The starting design is a helical minibinder of 74 residues: SEEAVRRLMEEFLEYLAKQGPKYYHFAARVFRAMIREAGPAEELRRRARRFLRRQREKYGVEPDEEDEADDALD

It sits against an oxidoreductase from Hyphomicrobiales, represented by this sequence: MSDKAHTPSLWTLDGFKENAYTRVETLEDGAASARMLVTLETFLSFEDAQREMIISRIGVELQPGEAVDALLPYLARLPMIALAFPAYTDGRSYSKAQLLRERHGYKGELRATGDVLLDQVAHMLRVGFTVLEVSHQPTIERLARGDLGGIAHAYQPAARTAPASGGYSWRRLAG

Folding the sequences together gives this model.
């Protein structure tokens, strides 16, 4: 039986990292926190004066059915946007990541949340995710070994957590 | 540092002058969090608590639980 992890791990190309964001349901709970992650509905419920004071400390999580349009006025100031994958087969958040990066030039952290499995990692990185919230223990273990799911052999460039470490090895194999 | 605390105080003053005292408790909560992150010496933390009390009194705002906790430290 896999570990019943209740706190997801955050993974990046540079390895696992500490989560600076706390999920909060209300502004009152979040105002005392260093950085908060809120739903889109909660973010939009802030009065403009409140949002102005704290926006540099807010991450906003979008569900697959929520459009990026509501966040467009804030993209220059939001440090993090999380895009949810409530099921691994729900592909709508890939399109949002690509839209945010390519069309709107979003420079902040894009975080993938929810049901994140190893075979999604290469695609998530490609469309612009920089942080993956992973709770599936087998996926965590493979990522810890540098296995990104997009490379079939252990001595390939993905032998560590950052895929850049063996970039020119692919050339010999792809021939 | 003392400069960081001074800057936070100036930002608080400007914020309330612009937005009004209805936001005092919200702004004070944010201010306290930012003071804690800055990690100043006790003397500066005491100045920050007194500063908030003066602003609360200036605007006639009723103290909340956090204000009462601050007042107990003075």
């Amino acid at each position: 039986m896999s570990d019943k992890a209740h706190t997801p791990s955050l993974w990046t190309l540079d390895g696992f990292k500490e989560n600076a964001y706390t999920r909060v349901e209300t502004l009152e709970d979040g105002a005392a926190s260093a950085r908060m992650l809120v739903t889109l509905e909660t973010f939009l419920s802030f009065e403009d004066a409140q949002r102005e004071m704290i926006i540099s400390r807010i991450g906003v999580e979008l569900q697959p059915g929520e459009a990026v349009d509501a966040l467009l006025p804030y993209l220059a100031r939001l440090p993090m946007i999380a895009l949810a994958f409530p099921a691994y087969t729900d592909g709508r958040s890939y399109s949002k990541a690509q839209l945010l990066r390519e069309r709107h030039g979003y420079k902040g952290e894009l975080r993938a949340t929810g049901d994140v499995l190893l075979d999604q990692v290469a695609h998530m990185l490609r469309v612009g995710f920089t942080v993956l919230e992973v709770s599936h223990q087998p996926t965590i273990e493979r990522l810890a070994r540098g296995d990104l799911g997009g490379i079939a052999h252990a001595y390939q460039p993905a032998a560590r957590t950052a895929p850049a470490s063996g970039g020119y090895s692919w050339r010999r194999l792809a021939g | 540092s003392e400069e960081a605390v001074r800057r936070l105080m100036e930002e608080f003053l400007e914020y309330l002058a612009k937005q009004g005292p209805k936001y005092y408790h919200f702004a004070a909560r944010v201010f306290r969090a930012m003071i804690r992150e800055a990690g100043p010496a006790e003397e500066l933390r005491r100045r920050a608590r007194r500063f908030l009390r003066r602003q609360r009194e200036k605007y006639g705002v009723e103290p909340d639980e956090e204000d009462e906790a601050d007042d107990a430290l003075d």

The binder's second helix supplies most of the contacts. Its Phe26, Ala27 and Val30 cover a hydrophobic patch around the target's Met53 and Ile54, while its Lys22 and Tyr23 reach the target's Glu47. From the first helix, Tyr15 and Gln19 rest on the target's Ala49.

All structures and outcomes here come from computation, with no affinity measured. Each candidate mutates the parent, meaning the best binder so far.

## Candidate 1

Would Leu13→Ala/Glu14→Arg/Gln19→His/Gly39→Asp disrupt binding to the target? No, predicted binding improves, and this becomes the parent. Gln19 touches only the target's Ala49, whereas His19 also leans on and hydrogen-bonds to the target's Glu52. The other mutated positions make no steady contact. The new bond is a plausible cause, though four simultaneous mutations leave the credit uncertain.

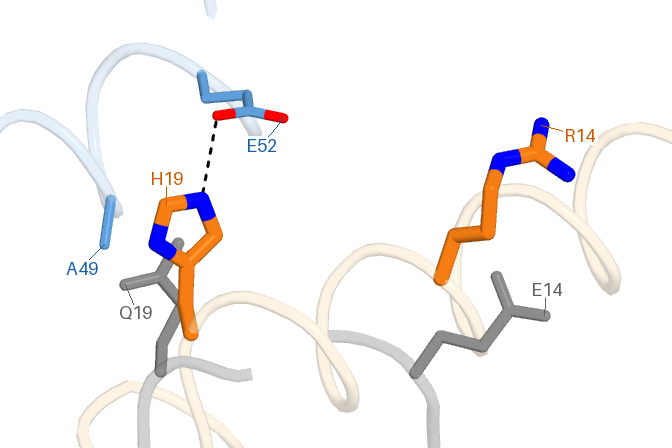
Gln19→His and Glu14→Arg, with old side chains gray and new ones orange, near the target's Ala49 and Glu52 in blue. Each close-up shows one of several predicted models, with close polar atoms joined by dashes; the text counts only contacts that most of the models share.

## Candidate 2

Is Tyr15→Ile/Arg29→Tyr/Met34→Gly/Glu37→Leu likely to make the binder stickier? No, it is predicted to be far less sticky. In the parent, Met34 lies against the target's Arg57, and Glu37 forms salt bridges with the target's Arg35 and Arg57. Leucine cannot make those bridges, and glycine may loosen the helix. The candidate cannot be placed reliably on the target, so its contacts are unknown.

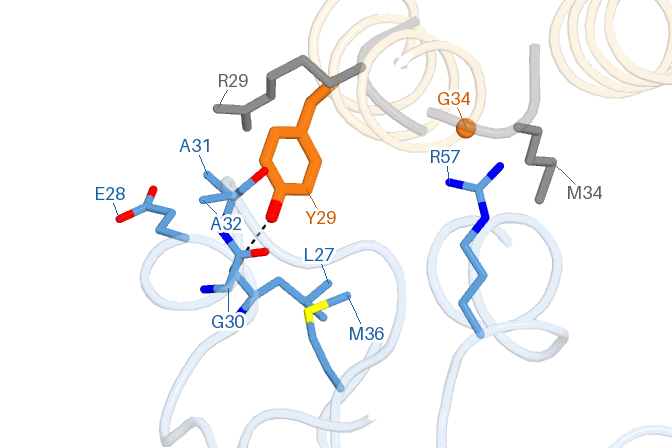
Arg29→Tyr and Met34→Gly near the target's Ala31, Ala32 and Arg57.

## Candidate 3

Does Leu8→Tyr damage binding? It does; modelled binding suffers. Neither side chain at this first-helix position holds a contact with the target. The bulkier ring may disturb the binder's own packing, but the interface offers no clear explanation.

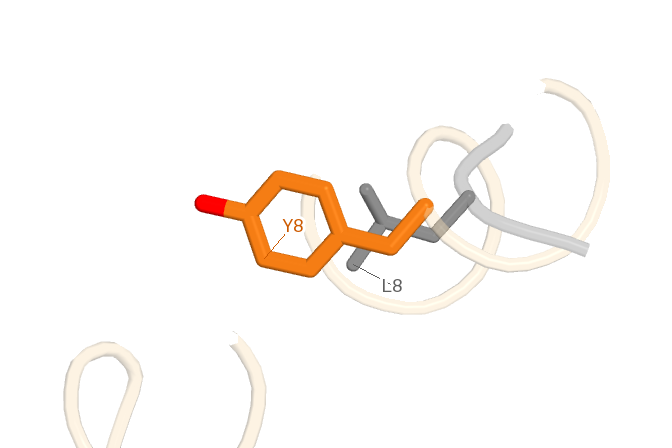
Leu8→Tyr, with no target residue close enough to draw.

## Candidate 4

Met9→Arg/Leu16→Ile/Ala41→Ser/Asp70→Glu: keep or toss? Either, as predicted binding is about the same, so the parent stays. None of these positions engages the target before or after. The binder's Lys22 loses its salt bridge to the target's Glu47, which suggests that this pairing is dispensable.

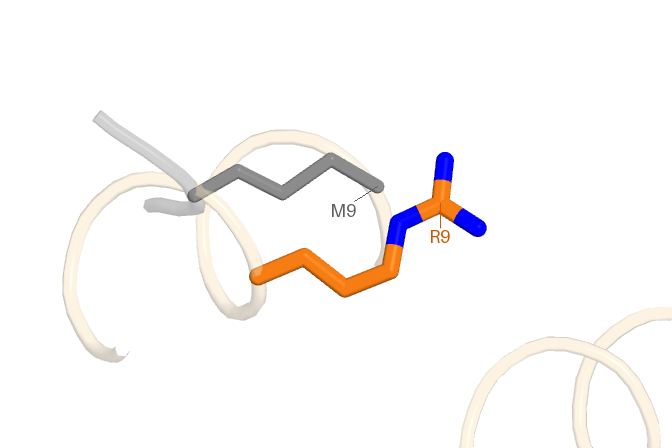
Met9→Arg, with no target residue nearby.

## Candidate 5

Is binding increased, decreased or unchanged by Arg29→Asp? Decreased, according to the prediction. Arg29, on the second helix, rests against the target's Ala32, while the shorter aspartate only grazes the target's Ala31. Lost reach may matter, as may placing a negative charge near an already acidic stretch of the target.

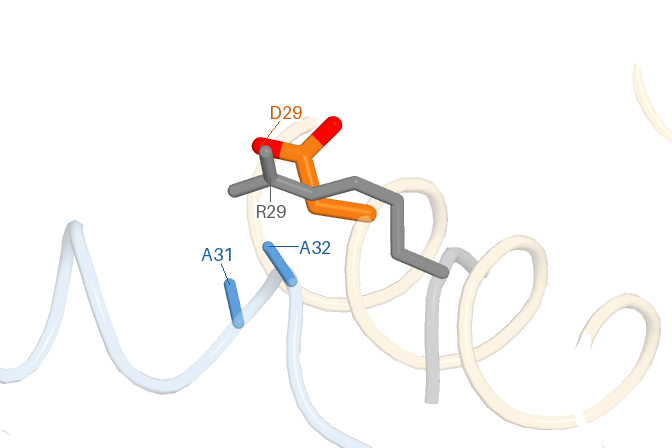
Arg29→Asp beside the target's Ala31 and Ala32.

## Candidate 6

Would Met9→Glu/Tyr15→Leu disrupt binding? No, it enhances computed binding, and both mutations are carried forward. Position 9 stays out of contact. Tyr15 lies on the target's Ala49 and Met53 and hydrogen-bonds to the backbone of that alanine. Leu15 gives up the bond and settles against the target's Glu52 and Met53.

Meanwhile, the binder's Arg14 gains a salt bridge to the target's Glu52, and the binder's His19 and Tyr23 reach the target's Met53. The smaller leucine may let its neighbors close in.

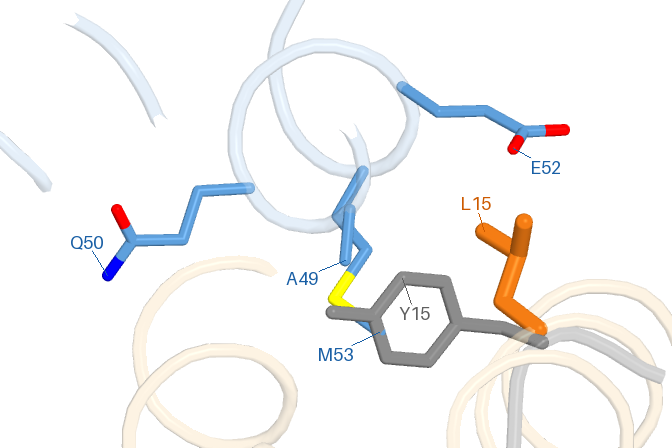
Tyr15→Leu among the target's Ala49, Gln50, Glu52 and Met53.

## Candidate 7

Is Leu15→Phe likely to make the binder stickier? No, it is expected to be less sticky. The ring keeps contact with the target's Met53 but trades Glu52 for Ala49, sitting much as tyrosine does. The binder's Arg14 loses its salt bridge, and His19 and Tyr23 leave the target's Met53. This single mutation supports the idea that an aromatic ring here crowds its neighbors.

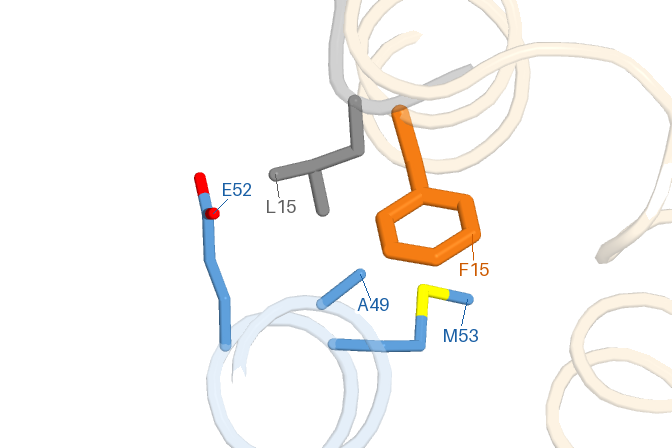
Leu15→Phe beside the target's Ala49, Glu52 and Met53.

## Candidate 8

Does His19→Val/Arg29→Leu/Val30→Leu/Arg36→Thr damage binding? It does; predicted binding suffers badly. Val19 still touches the target's Ala49 and Met53 but cannot hydrogen-bond to its Glu52. The binder's Arg14 and Leu15 lose their contacts too. Leu30 adds a contact with the target's Met53, while Leu29 and Thr36 find no partner. Releasing the target's Glu52 is a likely cost, though no single mutation can be blamed.

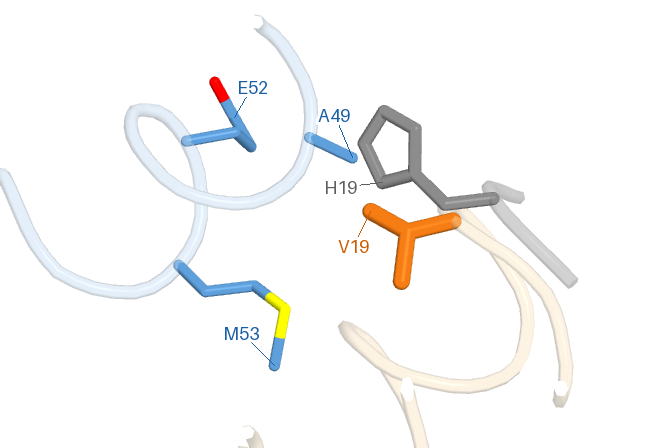
His19→Val beside the target's Ala49, Glu52 and Met53.

## Candidate 9

Glu10→Asp/Leu15→Tyr/His19→Tyr/His25→Arg: keep or toss? Toss; modelled binding worsens sharply. Tyr15 regains its bond to the backbone of the target's Ala49, and Tyr19 keeps a hydrogen bond to the target's Glu52. Positions 10 and 25 remain off the interface. Yet the binder shifts, Arg14 loses its salt bridge, and Tyr23 leaves the target's Met53. Two large rings may be more than this corner accommodates.

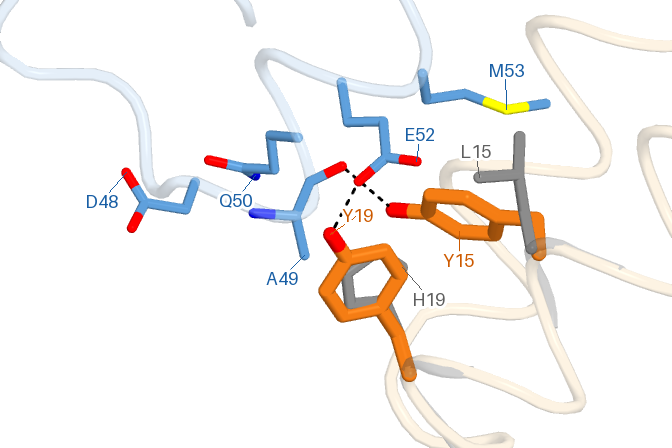
His19→Tyr and Leu15→Tyr near the target's Ala49, Glu52 and Met53, with the parent laid onto the new pose.

## Candidate 10

Does Glu37→Lys increase binding, decrease it or leave it unchanged? It greatly decreases predicted binding. Glu37, on the second helix, pairs with the target's Arg35 and Arg57, whereas lysine merely rests on the target's Ala34. Reversing the charge probably turns attraction into repulsion, and with nothing else mutated, the case for an acid here is strong.

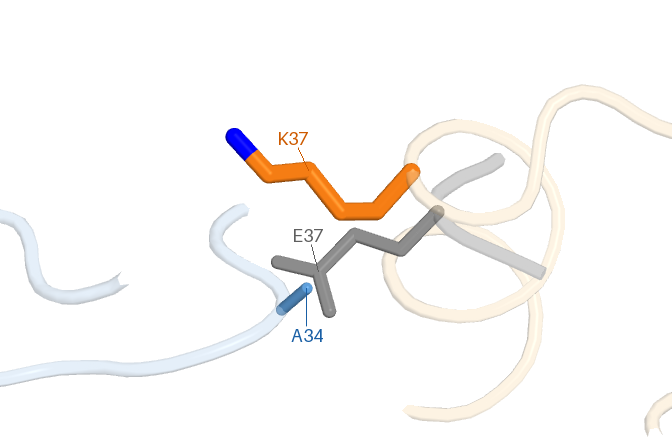
Glu37→Lys beside the target's Ala34, with the parent laid onto the new pose.

## Candidate 11

Would Arg14→Gln/Met34→Asp/Arg36→Leu/Glu37→Leu disrupt binding? Yes, severely, in the prediction. Gln14 drops the salt bridge to the target's Glu52, Leu37 drops those to the target's Arg35 and Arg57, and Leu36 only brushes the target's Ser33. Asp34 replaces methionine's packing on the target's Arg57 with a salt bridge, apparently too little to offset the losses.

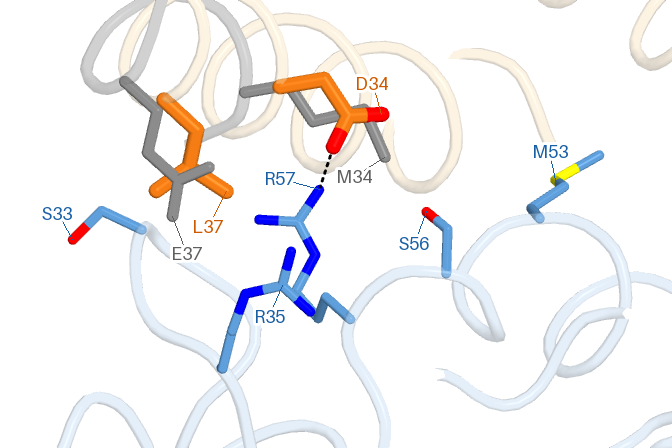
Glu37→Leu and Met34→Asp near the target's Ser33, Arg35 and Arg57.

## Candidate 12

Is Phe26→Val likely to make the binder stickier? No, it is computed to be less sticky. From the second helix, Phe26 spans the target's Leu27, Gln50, Met53 and Ile54. Valine just skims the target's Ala32 and Ile54. Both side chains are hydrophobic, so this patch seems to need size as well.

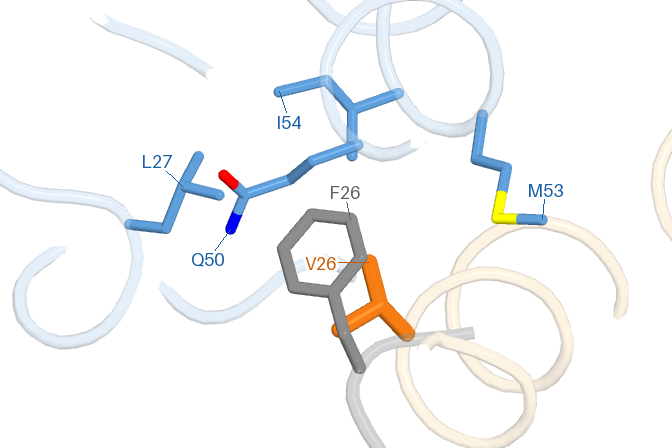
Phe26→Val among the target's Leu27, Gln50, Met53 and Ile54.

## Candidate 13

Does Arg29→His damage binding? It does; expected binding falls steeply. In this parent, Arg29 makes only glancing contact with the target's Leu27, and histidine touches the target's Ala31 and Ala32 just as lightly. These contacts do not explain so large a drop. As with aspartate, losing a long, positive side chain near acidic target residues may contribute.

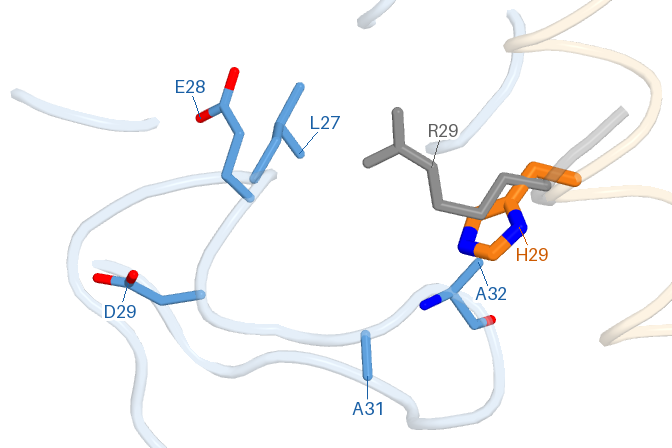
Arg29→His near the target's Leu27, Glu28, Asp29, Ala31 and Ala32.

## Candidate 14

Val30→Glu: keep or toss? Toss; predicted binding worsens. Like valine, the glutamate lies against the target's Ile54, and it adds a salt bridge to the target's Arg57. However, the binder's Glu37 loses its own bridge to that arginine. The mutation seems only to relocate a charge pair while putting an acid on a hydrophobic patch.

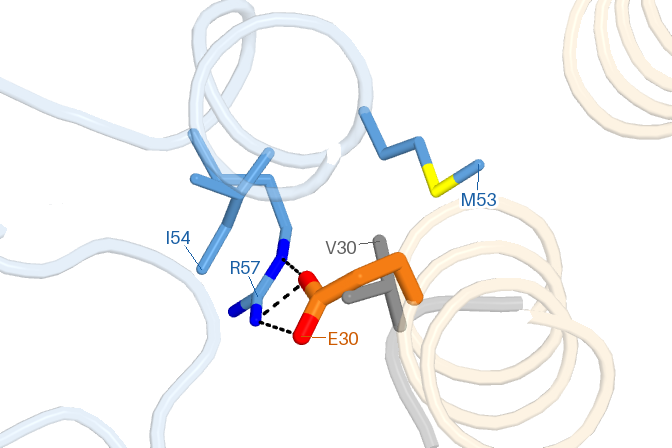
Val30→Glu beside the target's Met53, Ile54 and Arg57.

## Candidate 15

Is binding increased, decreased or unchanged by Leu44→Asp? Increased, by the computation, and the mutation is kept. Position 44 lies in the third helix, where neither side chain makes lasting contact with the target. The contacts therefore do not explain the gain, which may act through the binder's own fold.

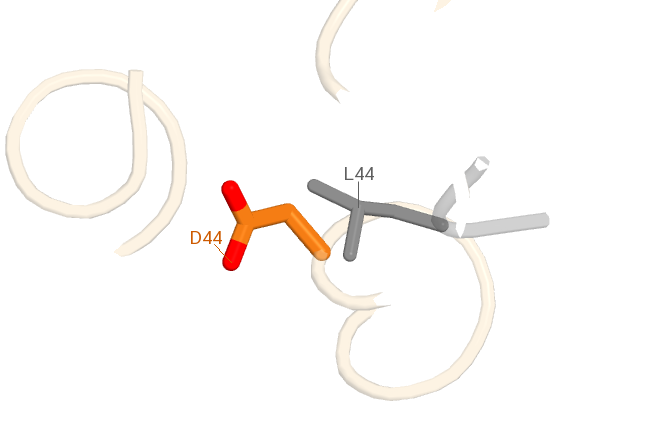
Leu44→Asp, with no target residue within drawing range.

## The resulting design

Candidate 15 is the best overall, with predicted binding far better than that of the starting design. It carries Met9→Glu/Leu13→Ala/Glu14→Arg/Tyr15→Leu/Gln19→His/Gly39→Asp/Leu44→Asp, and its interface is modelled with confidence.

Its sequence is: SEEAVRRLEEEFARLLAKHGPKYYHFAARVFRAMIREADPAEEDRRRARRFLRRQREKYGVEPDEEDEADDALD

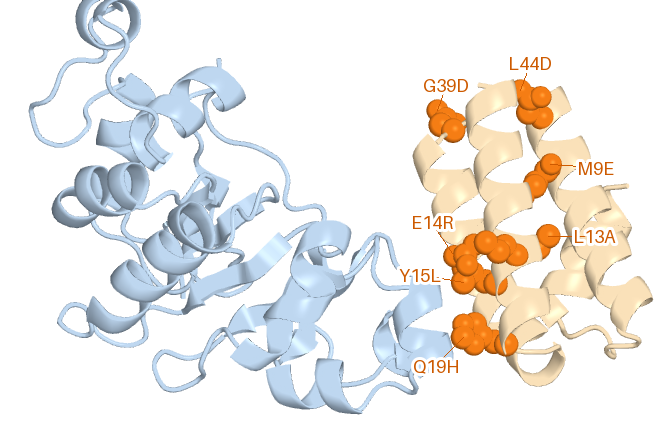
The final complex, with the target pale blue, the binder pale orange and side chains that differ from the start as orange spheres.

The predictions favor a hydrophobic center flanked by complementary charges. In the center, the binder's large Phe26, compact Ala27 and Val30, and nonaromatic Leu15 cover the patch around the target's Met53 and Ile54. Tyr23 joins them while hydrogen-bonding to the target's Glu47.

On one flank, the target's Glu52 takes salt bridges from the binder's Arg14 and Lys18 and a hydrogen bond from His19. On the other, the target's Arg35 and Arg57 call for an acid at binder position 37, with Met34 packed alongside. Arginine is the favored residue among those tried at position 29, despite its light contacts.

In the binder, the predictions argue against an aromatic ring at 15, a small side chain at 26, an acid at 29 or 30, histidine at 29 and a positive charge at 37. They also suggest judging each new hydrogen bond or salt bridge by the contacts it displaces.